Notebook on a nanobody against proteasome assembly chaperone 4

The target was proteasome assembly chaperone 4 from Caenogastropoda, possibly one domain of it, numbered from the first residue shown: MEGNDETNVESIHPLISVHNFEDNILGNQIYFHVIKLSESFHICVGTAAVMKNMAVAMQTKYNKGSASGNALFGDAGDTVSLNMAQKLAQKTGKQVFVSCSVPYDQNLIPLVEKRISDEIKSHPQHF

The starting nanobody, also numbered straight along its chain: EVQLVESGGGVVQPGGSLRLSCVASRITVRNNIMAWYRQTPGNQRDWLATIFIDGSLRYADSVKGRFTVSRDNAKNTVYLQMNSLRPEDTALYYCRDYTRSYWGQGTLVTVSS

Predicted complex (target, then binder):
Amino acid sequence: MEGNDETNVESIHPLISVHNFEDNILGNQIYFHVIKLSESFHICVGTAAVMKNMAVAMQTKYNKGSASGNALFGDAGDTVSLNMAQKLAQKTGKQVFVSCSVPYDQNLIPLVEKRISDEIKSHPQHF
Amino acid sequence: EVQLVESGGGVVQPGGSLRLSCVASRITVRNNIMAWYRQTPGNQRDWLATIFIDGSLRYADSVKGRFTVSRDNAKNTVYLQMNSLRPEDTALYYCRDYTRSYWGQGTLVTVSS
């Protein structure tokens, strides 16, 4: 009844794209999964493909380019995804969803953020 | 545009020492986070050591106490001093600029008896 065997779903392939990359940072193999939409993107980043949390942020035009964000779900003490979403929204001017499961490490998190920023600069079409 | 050129690799007996060099161009090692990695055939690159902009250091457990990373800002060069070498240290050694994810071409270290 809820099966998809009798329906033909129209493809919207150029409107949604997926970009995956990885890096070994301070001995941590980090995986990055990006889903691009028209004026937003979602990035899931971590050592495993697990979505335990999510934050969203977007830049407002009224506050001198600052980005407002909210945690959507996850551990109440986890501010990493929110801070990352705010930084990326300010940088790109887009609505950004972030699910970051990288273990907190004051040296690791900034390097992961820089790696994402470098990918945006090198391959902006994916964000 | 950025170039990282590793050198100093060679053949050495177990227990021996080597010092690897990584000369950078178009970036300054003082202002960039620099790291050393190594790779054996068929495997991913393994992280070994990092020197941060402020000079603080991080090492992988497998090399802690045997390897030392340093830099010479005047020569725009990062070093890896490798002591007490073991056969399992045989690999191609790479220098990396973390800030922009540039890699060198590698220098081969062979530790054999």

Every structure and every outcome below was computed, not measured.

Round 1 made the edits Arg58Tyr/Tyr98Asn, and the double variant was predicted to bind far worse than the parent sequence, which stayed in place. In the parent, Arg58 in CDR2 formed a salt bridge with target Asp105, while Tyr98 in CDR3 packed on target Ile25 and Leu111 and hydrogen-bonded to the backbone of Leu26. The variant could not be placed reliably, so its contacts cannot be read. Tyrosine has no positive charge for Asp105 and asparagine has no aromatic ring, but the pair does not show which loss mattered more.

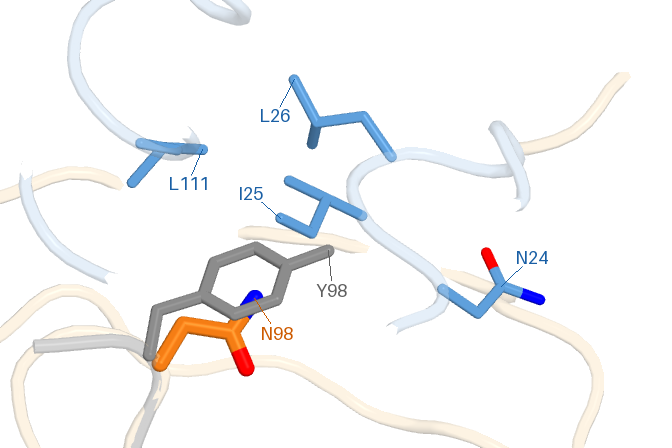
Close-up of Tyr98Asn laid onto the earlier design's pose, with the old side chain in gray, the new one in orange and target residues Asn24, Ile25, Leu26 and Leu111 in blue. The close-ups each come from a single predicted structure, whose polar contacts are dashed; the description keeps to bonds found in a majority of the models.

Round 2 tried Arg30Ser, in CDR1. This variant was predicted to bind better than its parent and became the new parent sequence. Neither the arginine nor the serine held a steady contact with the target, so the contacts do not explain the gain.

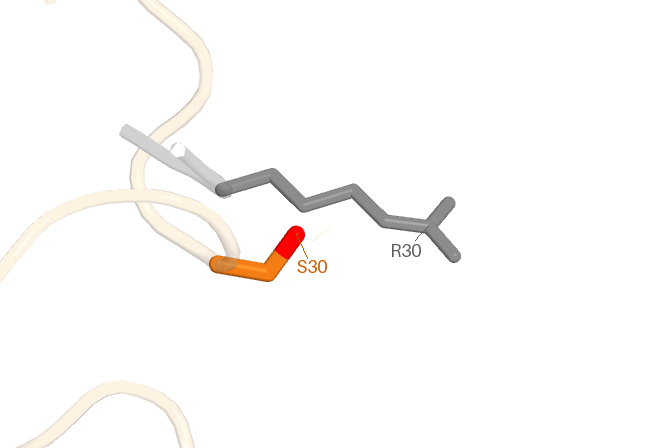
Close-up of Arg30Ser, with no target residue near enough to be drawn.

Round 3 tested Leu57Ala, in CDR2. It was predicted to bind about as well as the parent sequence, which was kept. Residue 57 had no steady target contact before or after, which fits a neutral result. Elsewhere, the hydrogen bond from binder Arg96 to the backbone of target Asn24 disappeared from the model, with no clear cost.

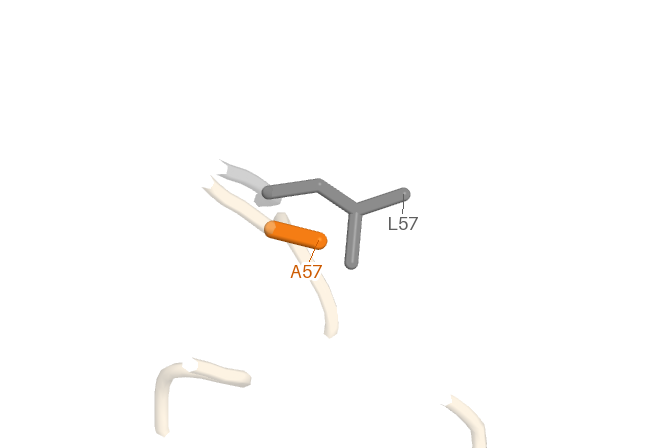
Close-up of Leu57Ala, with no target residue near enough to be drawn.

Round 4 introduced Thr50Leu, also in CDR2, and the variant was predicted to bind far more weakly; the parent sequence stayed. Thr50 had packed on target Leu26. Leucine is greasy enough for such a neighbor but larger than threonine, so a lack of room is a plausible reason. With no trustworthy placement for the variant, that remains an inference.

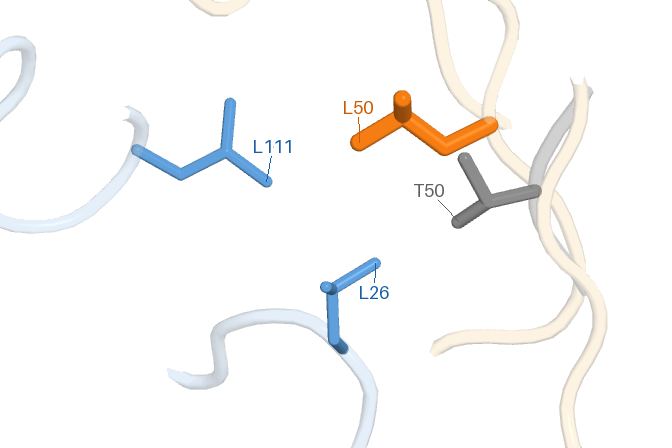
Close-up of Thr50Leu, with target residues Leu26 and Leu111.

Round 5 put histidine in place of another CDR2 residue, Phe52His. The prediction was far weaker binding, and the parent sequence was retained. Phe52 had packed on target Leu26 and Asn107. Histidine is also aromatic, but it is smaller and more polar, which probably suits a contact with leucine less well. The model gave no dependable view of the new contacts.

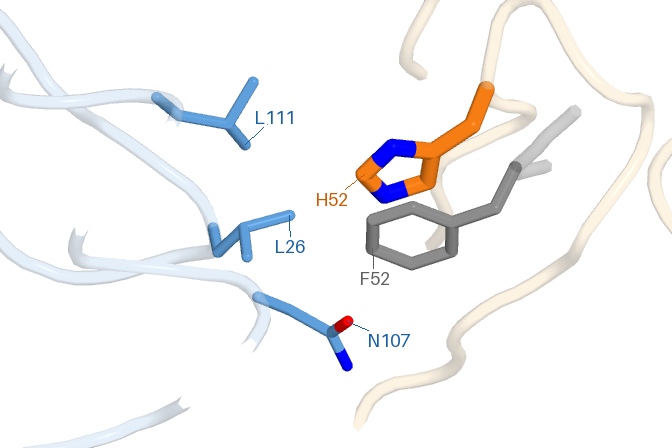
Close-up of Phe52His, with target residues Leu26, Asn107 and Leu111.

Round 6 combined two CDR3 edits, Arg96Tyr/Tyr98Glu. Together they were predicted to bind far worse, so the parent sequence did not change. Arg96 had formed a salt bridge with target Asp23 and a hydrogen bond to the backbone of Asn24, though it also sat near the like-charged Arg115. Tyr98 had packed on Ile25 and Leu111. The edits removed a positive charge facing an aspartate and put a negative charge where an aromatic ring had met greasy residues. Either could have hurt; the round does not separate them, and the variant's pose was too uncertain to help.

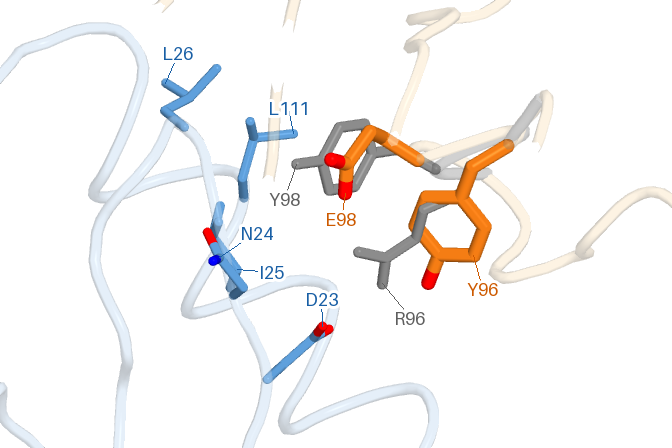
Close-up of Tyr98Glu and Arg96Tyr laid onto the earlier design's pose, with target residues Asp23, Asn24, Ile25, Leu26 and Leu111.

Round 7 joined a CDR1 edit to the CDR2 edit already seen alone, as Val29Leu/Leu57Ala. The pair was predicted to bind more tightly and became the new parent sequence. Neither position touched the target steadily before or after. In the model, binder Ile33 gained packing on target Leu111, while Arg96 and Tyr98 lost their hydrogen bonds to the backbones of Asn24 and Leu26. That mixed exchange does not account for the gain. Since Leu57Ala alone had been neutral, Val29Leu may have contributed, but it was not tested by itself.

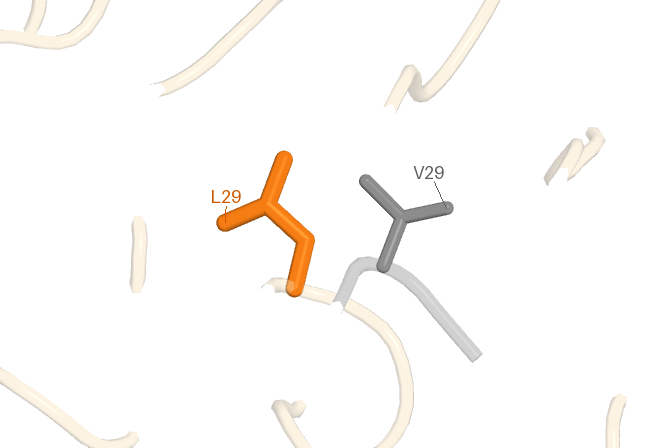
Close-up of Val29Leu, with no target residue near enough to be drawn.

Round 8 returned to CDR2 with Arg58Leu. The variant was predicted to bind worse, and the parent sequence was kept. In this parent, Arg58 made its salt bridge with target Asp105 and also hydrogen-bonded to Asn107. Leu58 packed on Leu26 and Asn107 instead, while neighboring Phe52 lost its packing on Leu26. The new greasy contact apparently did not make up for the lost charge pairing.

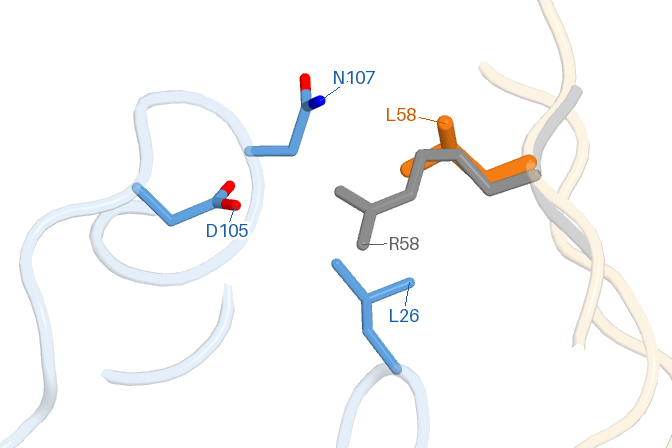
Close-up of Arg58Leu, with target residues Leu26, Asp105 and Asn107.

Round 9 changed CDR2 and CDR3 at once, with Arg58Gly/Ser101Gly. It was predicted to bind far more weakly, leaving the parent sequence as it was. Arg58 had held Asp105 and Asn107, and Ser101 had hydrogen-bonded to target Asp118. Glycine has no side chain to offer either partner, which would fit the loss, but the shares of the two edits are unknown and the new pose was not reliable.

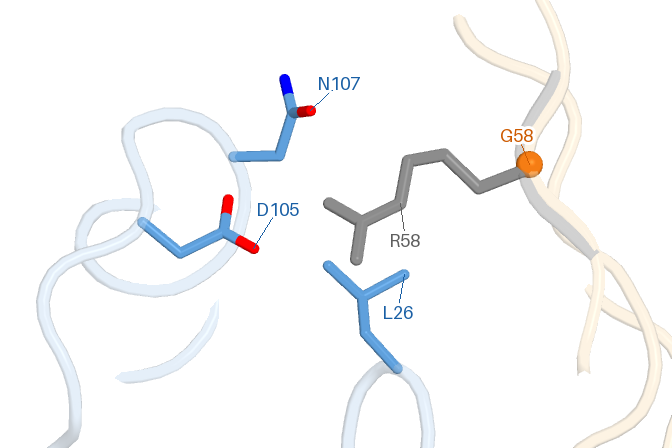
Close-up of Arg58Gly laid onto the earlier design's pose, with target residues Leu26, Asp105 and Asn107.

Round 10 paired Phe52Glu with Tyr98Ile, and the double variant was predicted to bind far worse. The parent sequence stayed. Phe52 had packed on target Leu26 and Asn107, and Tyr98 on Ile25 and Leu111. Glutamate brings a charge to a largely greasy contact, a likely penalty. Isoleucine is greasy but lacks the ring, and whether it did harm of its own cannot be told from this pair, whose pose was unclear.

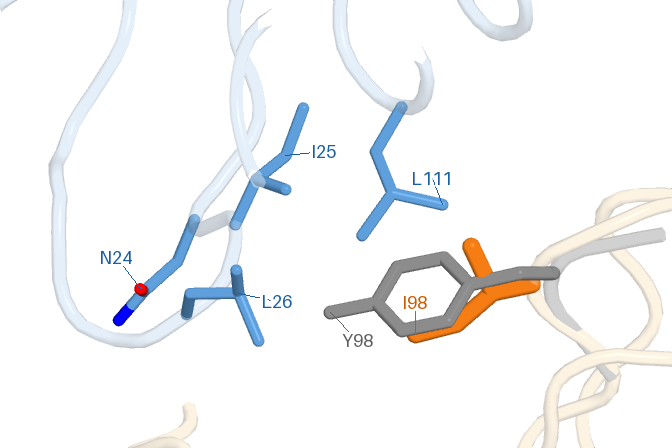
Close-up of Tyr98Ile laid onto the earlier design's pose, with target residues Asn24, Ile25, Leu26 and Leu111.

Round 11 made the single edit Arg100Ser in CDR3. It was predicted to bind better, and it was carried forward as the parent sequence. Like position 30, position 100 had no steady target contact with either side chain, so the cause of the improvement is not visible in the contacts.

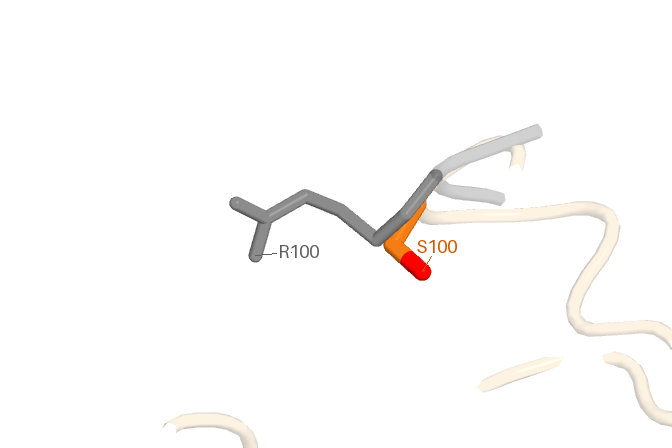
Close-up of Arg100Ser, with no target residue near enough to be drawn.

Round 12 joined Arg96Gln to Thr99Ala, both in CDR3. The prediction was far weaker binding, and the parent sequence was unchanged. Arg96 had its salt bridge with target Asp23, and the backbone of Thr99 hydrogen-bonded to Lys114. Glutamine is polar but uncharged, so it cannot replace the salt bridge. What Thr99Ala added is unclear, as the two came together and no firm pose emerged.

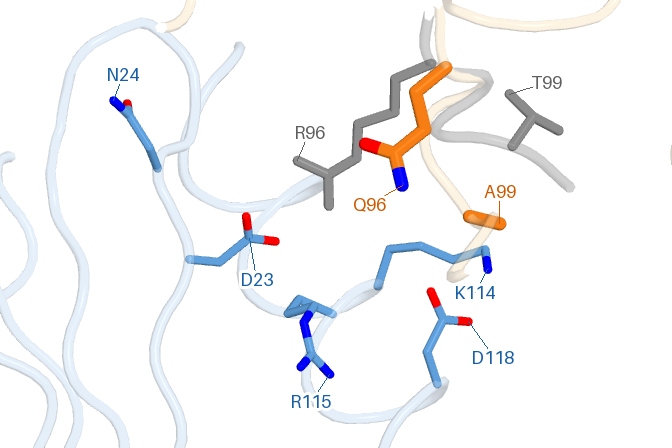
Close-up of Thr99Ala and Arg96Gln laid onto the earlier design's pose, with target residues Asp23, Asn24, Lys114, Arg115 and Asp118.

Round 13 tested Arg58Tyr by itself. It was predicted to bind far worse, and the parent sequence held. The salt bridge with target Asp105 was gone; Tyr58 hydrogen-bonded to Asn107 instead. A neutral side chain evidently made a poor substitute here, and this edit alone was enough for a large predicted loss.

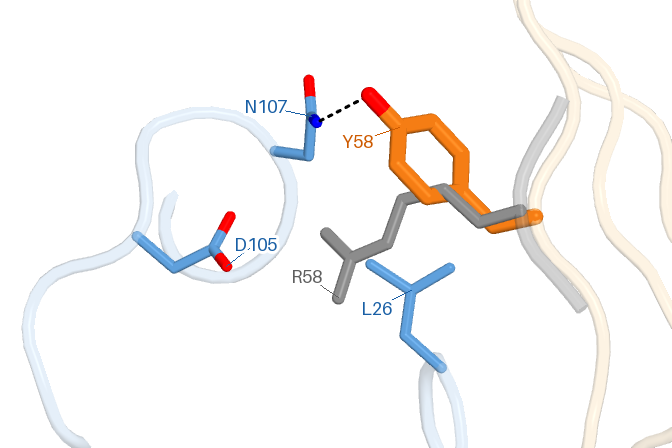
Close-up of Arg58Tyr, with target residues Leu26, Asp105 and Asn107.

Round 14 combined Arg58Lys with Tyr98Gly. The variant was predicted to bind more weakly, so the parent sequence remained. Lysine kept the positive charge but came only marginally near target Leu26, Asp105 and Asn107, without the salt bridge. Gly98 lost the packing on Ile25 and Leu111. Thr99 shifted to pack on those two residues and hydrogen-bond to the backbone of Arg115, but gave up its backbone bond to Lys114; Tyr37's packing on Asn24 and Ser101's bond to Lys114 also went. The missing ring is a likely part of the cost, though the edits were not separated.

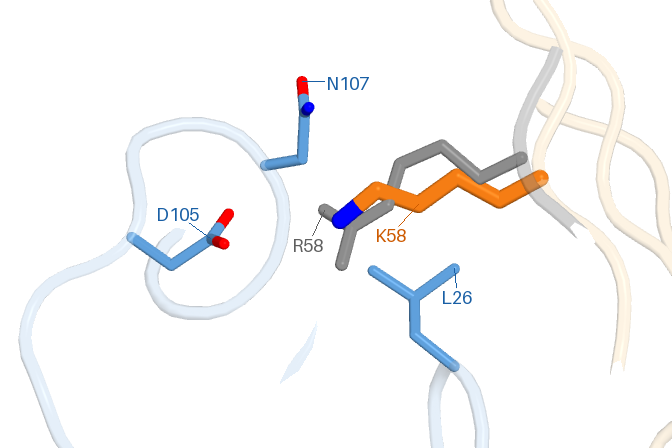
Close-up of Arg58Lys, with target residues Leu26, Asp105 and Asn107.

Round 15 made the edits Ile33Val/Thr50Tyr, in CDR1 and CDR2. They were predicted to bind far worse together, and the parent sequence was kept. Ile33 had packed on target Leu111 and Thr50 on Leu26. Tyrosine is much bulkier than threonine, so crowding at position 50 is a reasonable suspicion, while valine is only slightly smaller than isoleucine. The pose was too doubtful to confirm this.

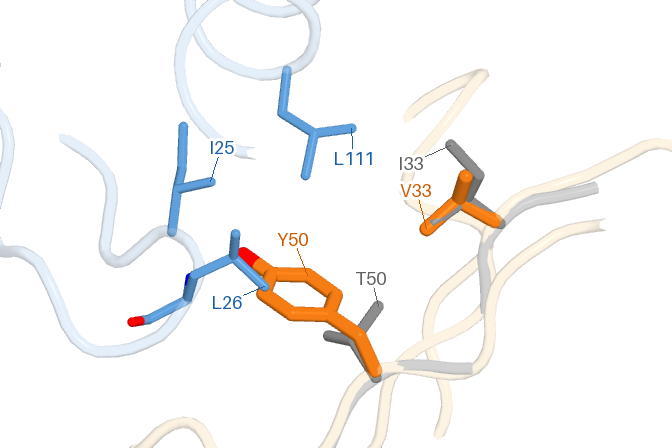
Close-up of Thr50Tyr and Ile33Val laid onto the earlier design's pose, with target residues Ile25, Leu26 and Leu111.

Round 16 tried Thr99Leu in CDR3, and it was predicted to bind far more weakly; the parent sequence stayed. The lost hydrogen bond to target Lys114 came from residue 99's backbone, which leucine also has, so the side chain must matter indirectly. Leucine's larger, nonpolar side chain may not fit there, but no dependable pose shows how.

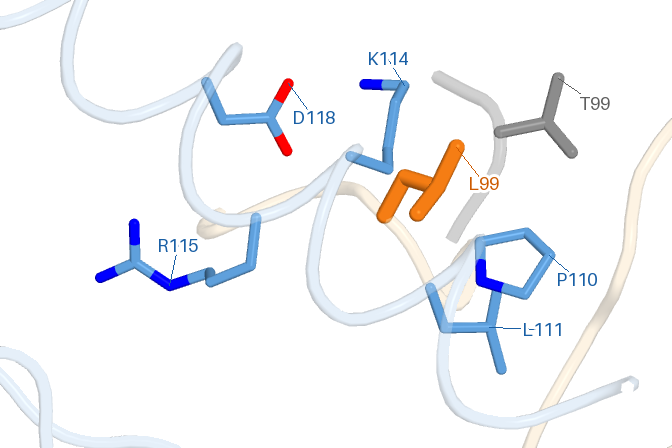
Close-up of Thr99Leu laid onto the earlier design's pose, with target residues Pro110, Leu111, Lys114, Arg115 and Asp118.

Round 17 replaced the CDR3 tyrosine alone, as Tyr98Arg. This was predicted to bind far worse, and the parent sequence was not replaced. Tyr98 had packed on target Ile25 and Leu111, and a charged, non-aromatic arginine is a poor match for those greasy residues. Its own contacts could not be read with confidence.

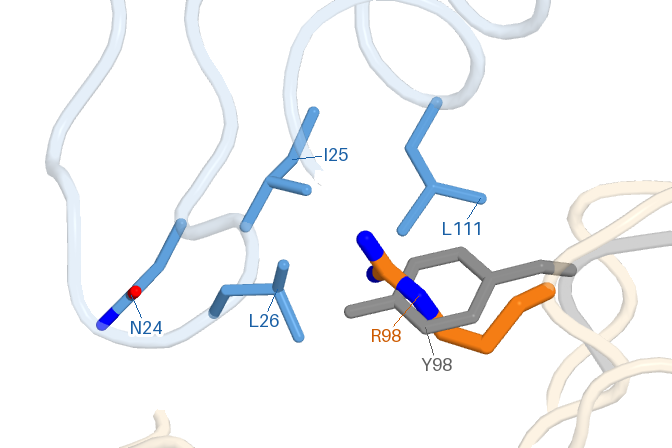
Close-up of Tyr98Arg laid onto the earlier design's pose, with target residues Asn24, Ile25, Leu26 and Leu111.

The best design was therefore the one from round 11, carrying Val29Leu, Arg30Ser, Leu57Ala and Arg100Ser. It was predicted to bind far more tightly than the starting nanobody, with a confidently modelled interface: EVQLVESGGGVVQPGGSLRLSCVASRITLSNNIMAWYRQTPGNQRDWLATIFIDGSARYADSVKGRFTVSRDNAKNTVYLQMNSLRPEDTALYYCRDYTSSYWGQGTLVTVSS

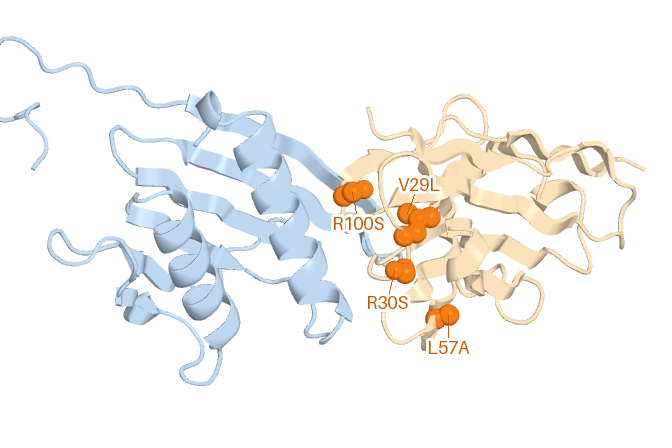
The whole final complex, with the target in pale blue, the binder in pale orange and the side chains that differ from the start as orange spheres.

For this target, the predictions favor keeping arginine at 58, opposite Asp105: tyrosine and leucine each lost ground alone, and lysine and glycine did so alongside other edits. They favor an aromatic tyrosine at 98, against Ile25 and Leu111; arginine failed there alone, and asparagine, glutamate, isoleucine and glycine failed in pairs. Phenylalanine suits 52, beside Leu26 and Asn107, better than histidine, and probably better than glutamate. Position 50, against Leu26, seems to want the small threonine, and 99 should stay threonine rather than leucine. Arginine at 96, facing Asp23, also looks worth keeping, though it was changed only in pairs. What to avoid is bulk at 50, charge in the greasy contacts at 52 and 98, and neutral side chains at 58. All four edits in the best design lie at positions without steady target contact, so such positions are worth exploring, even though the contacts do not say why they helped.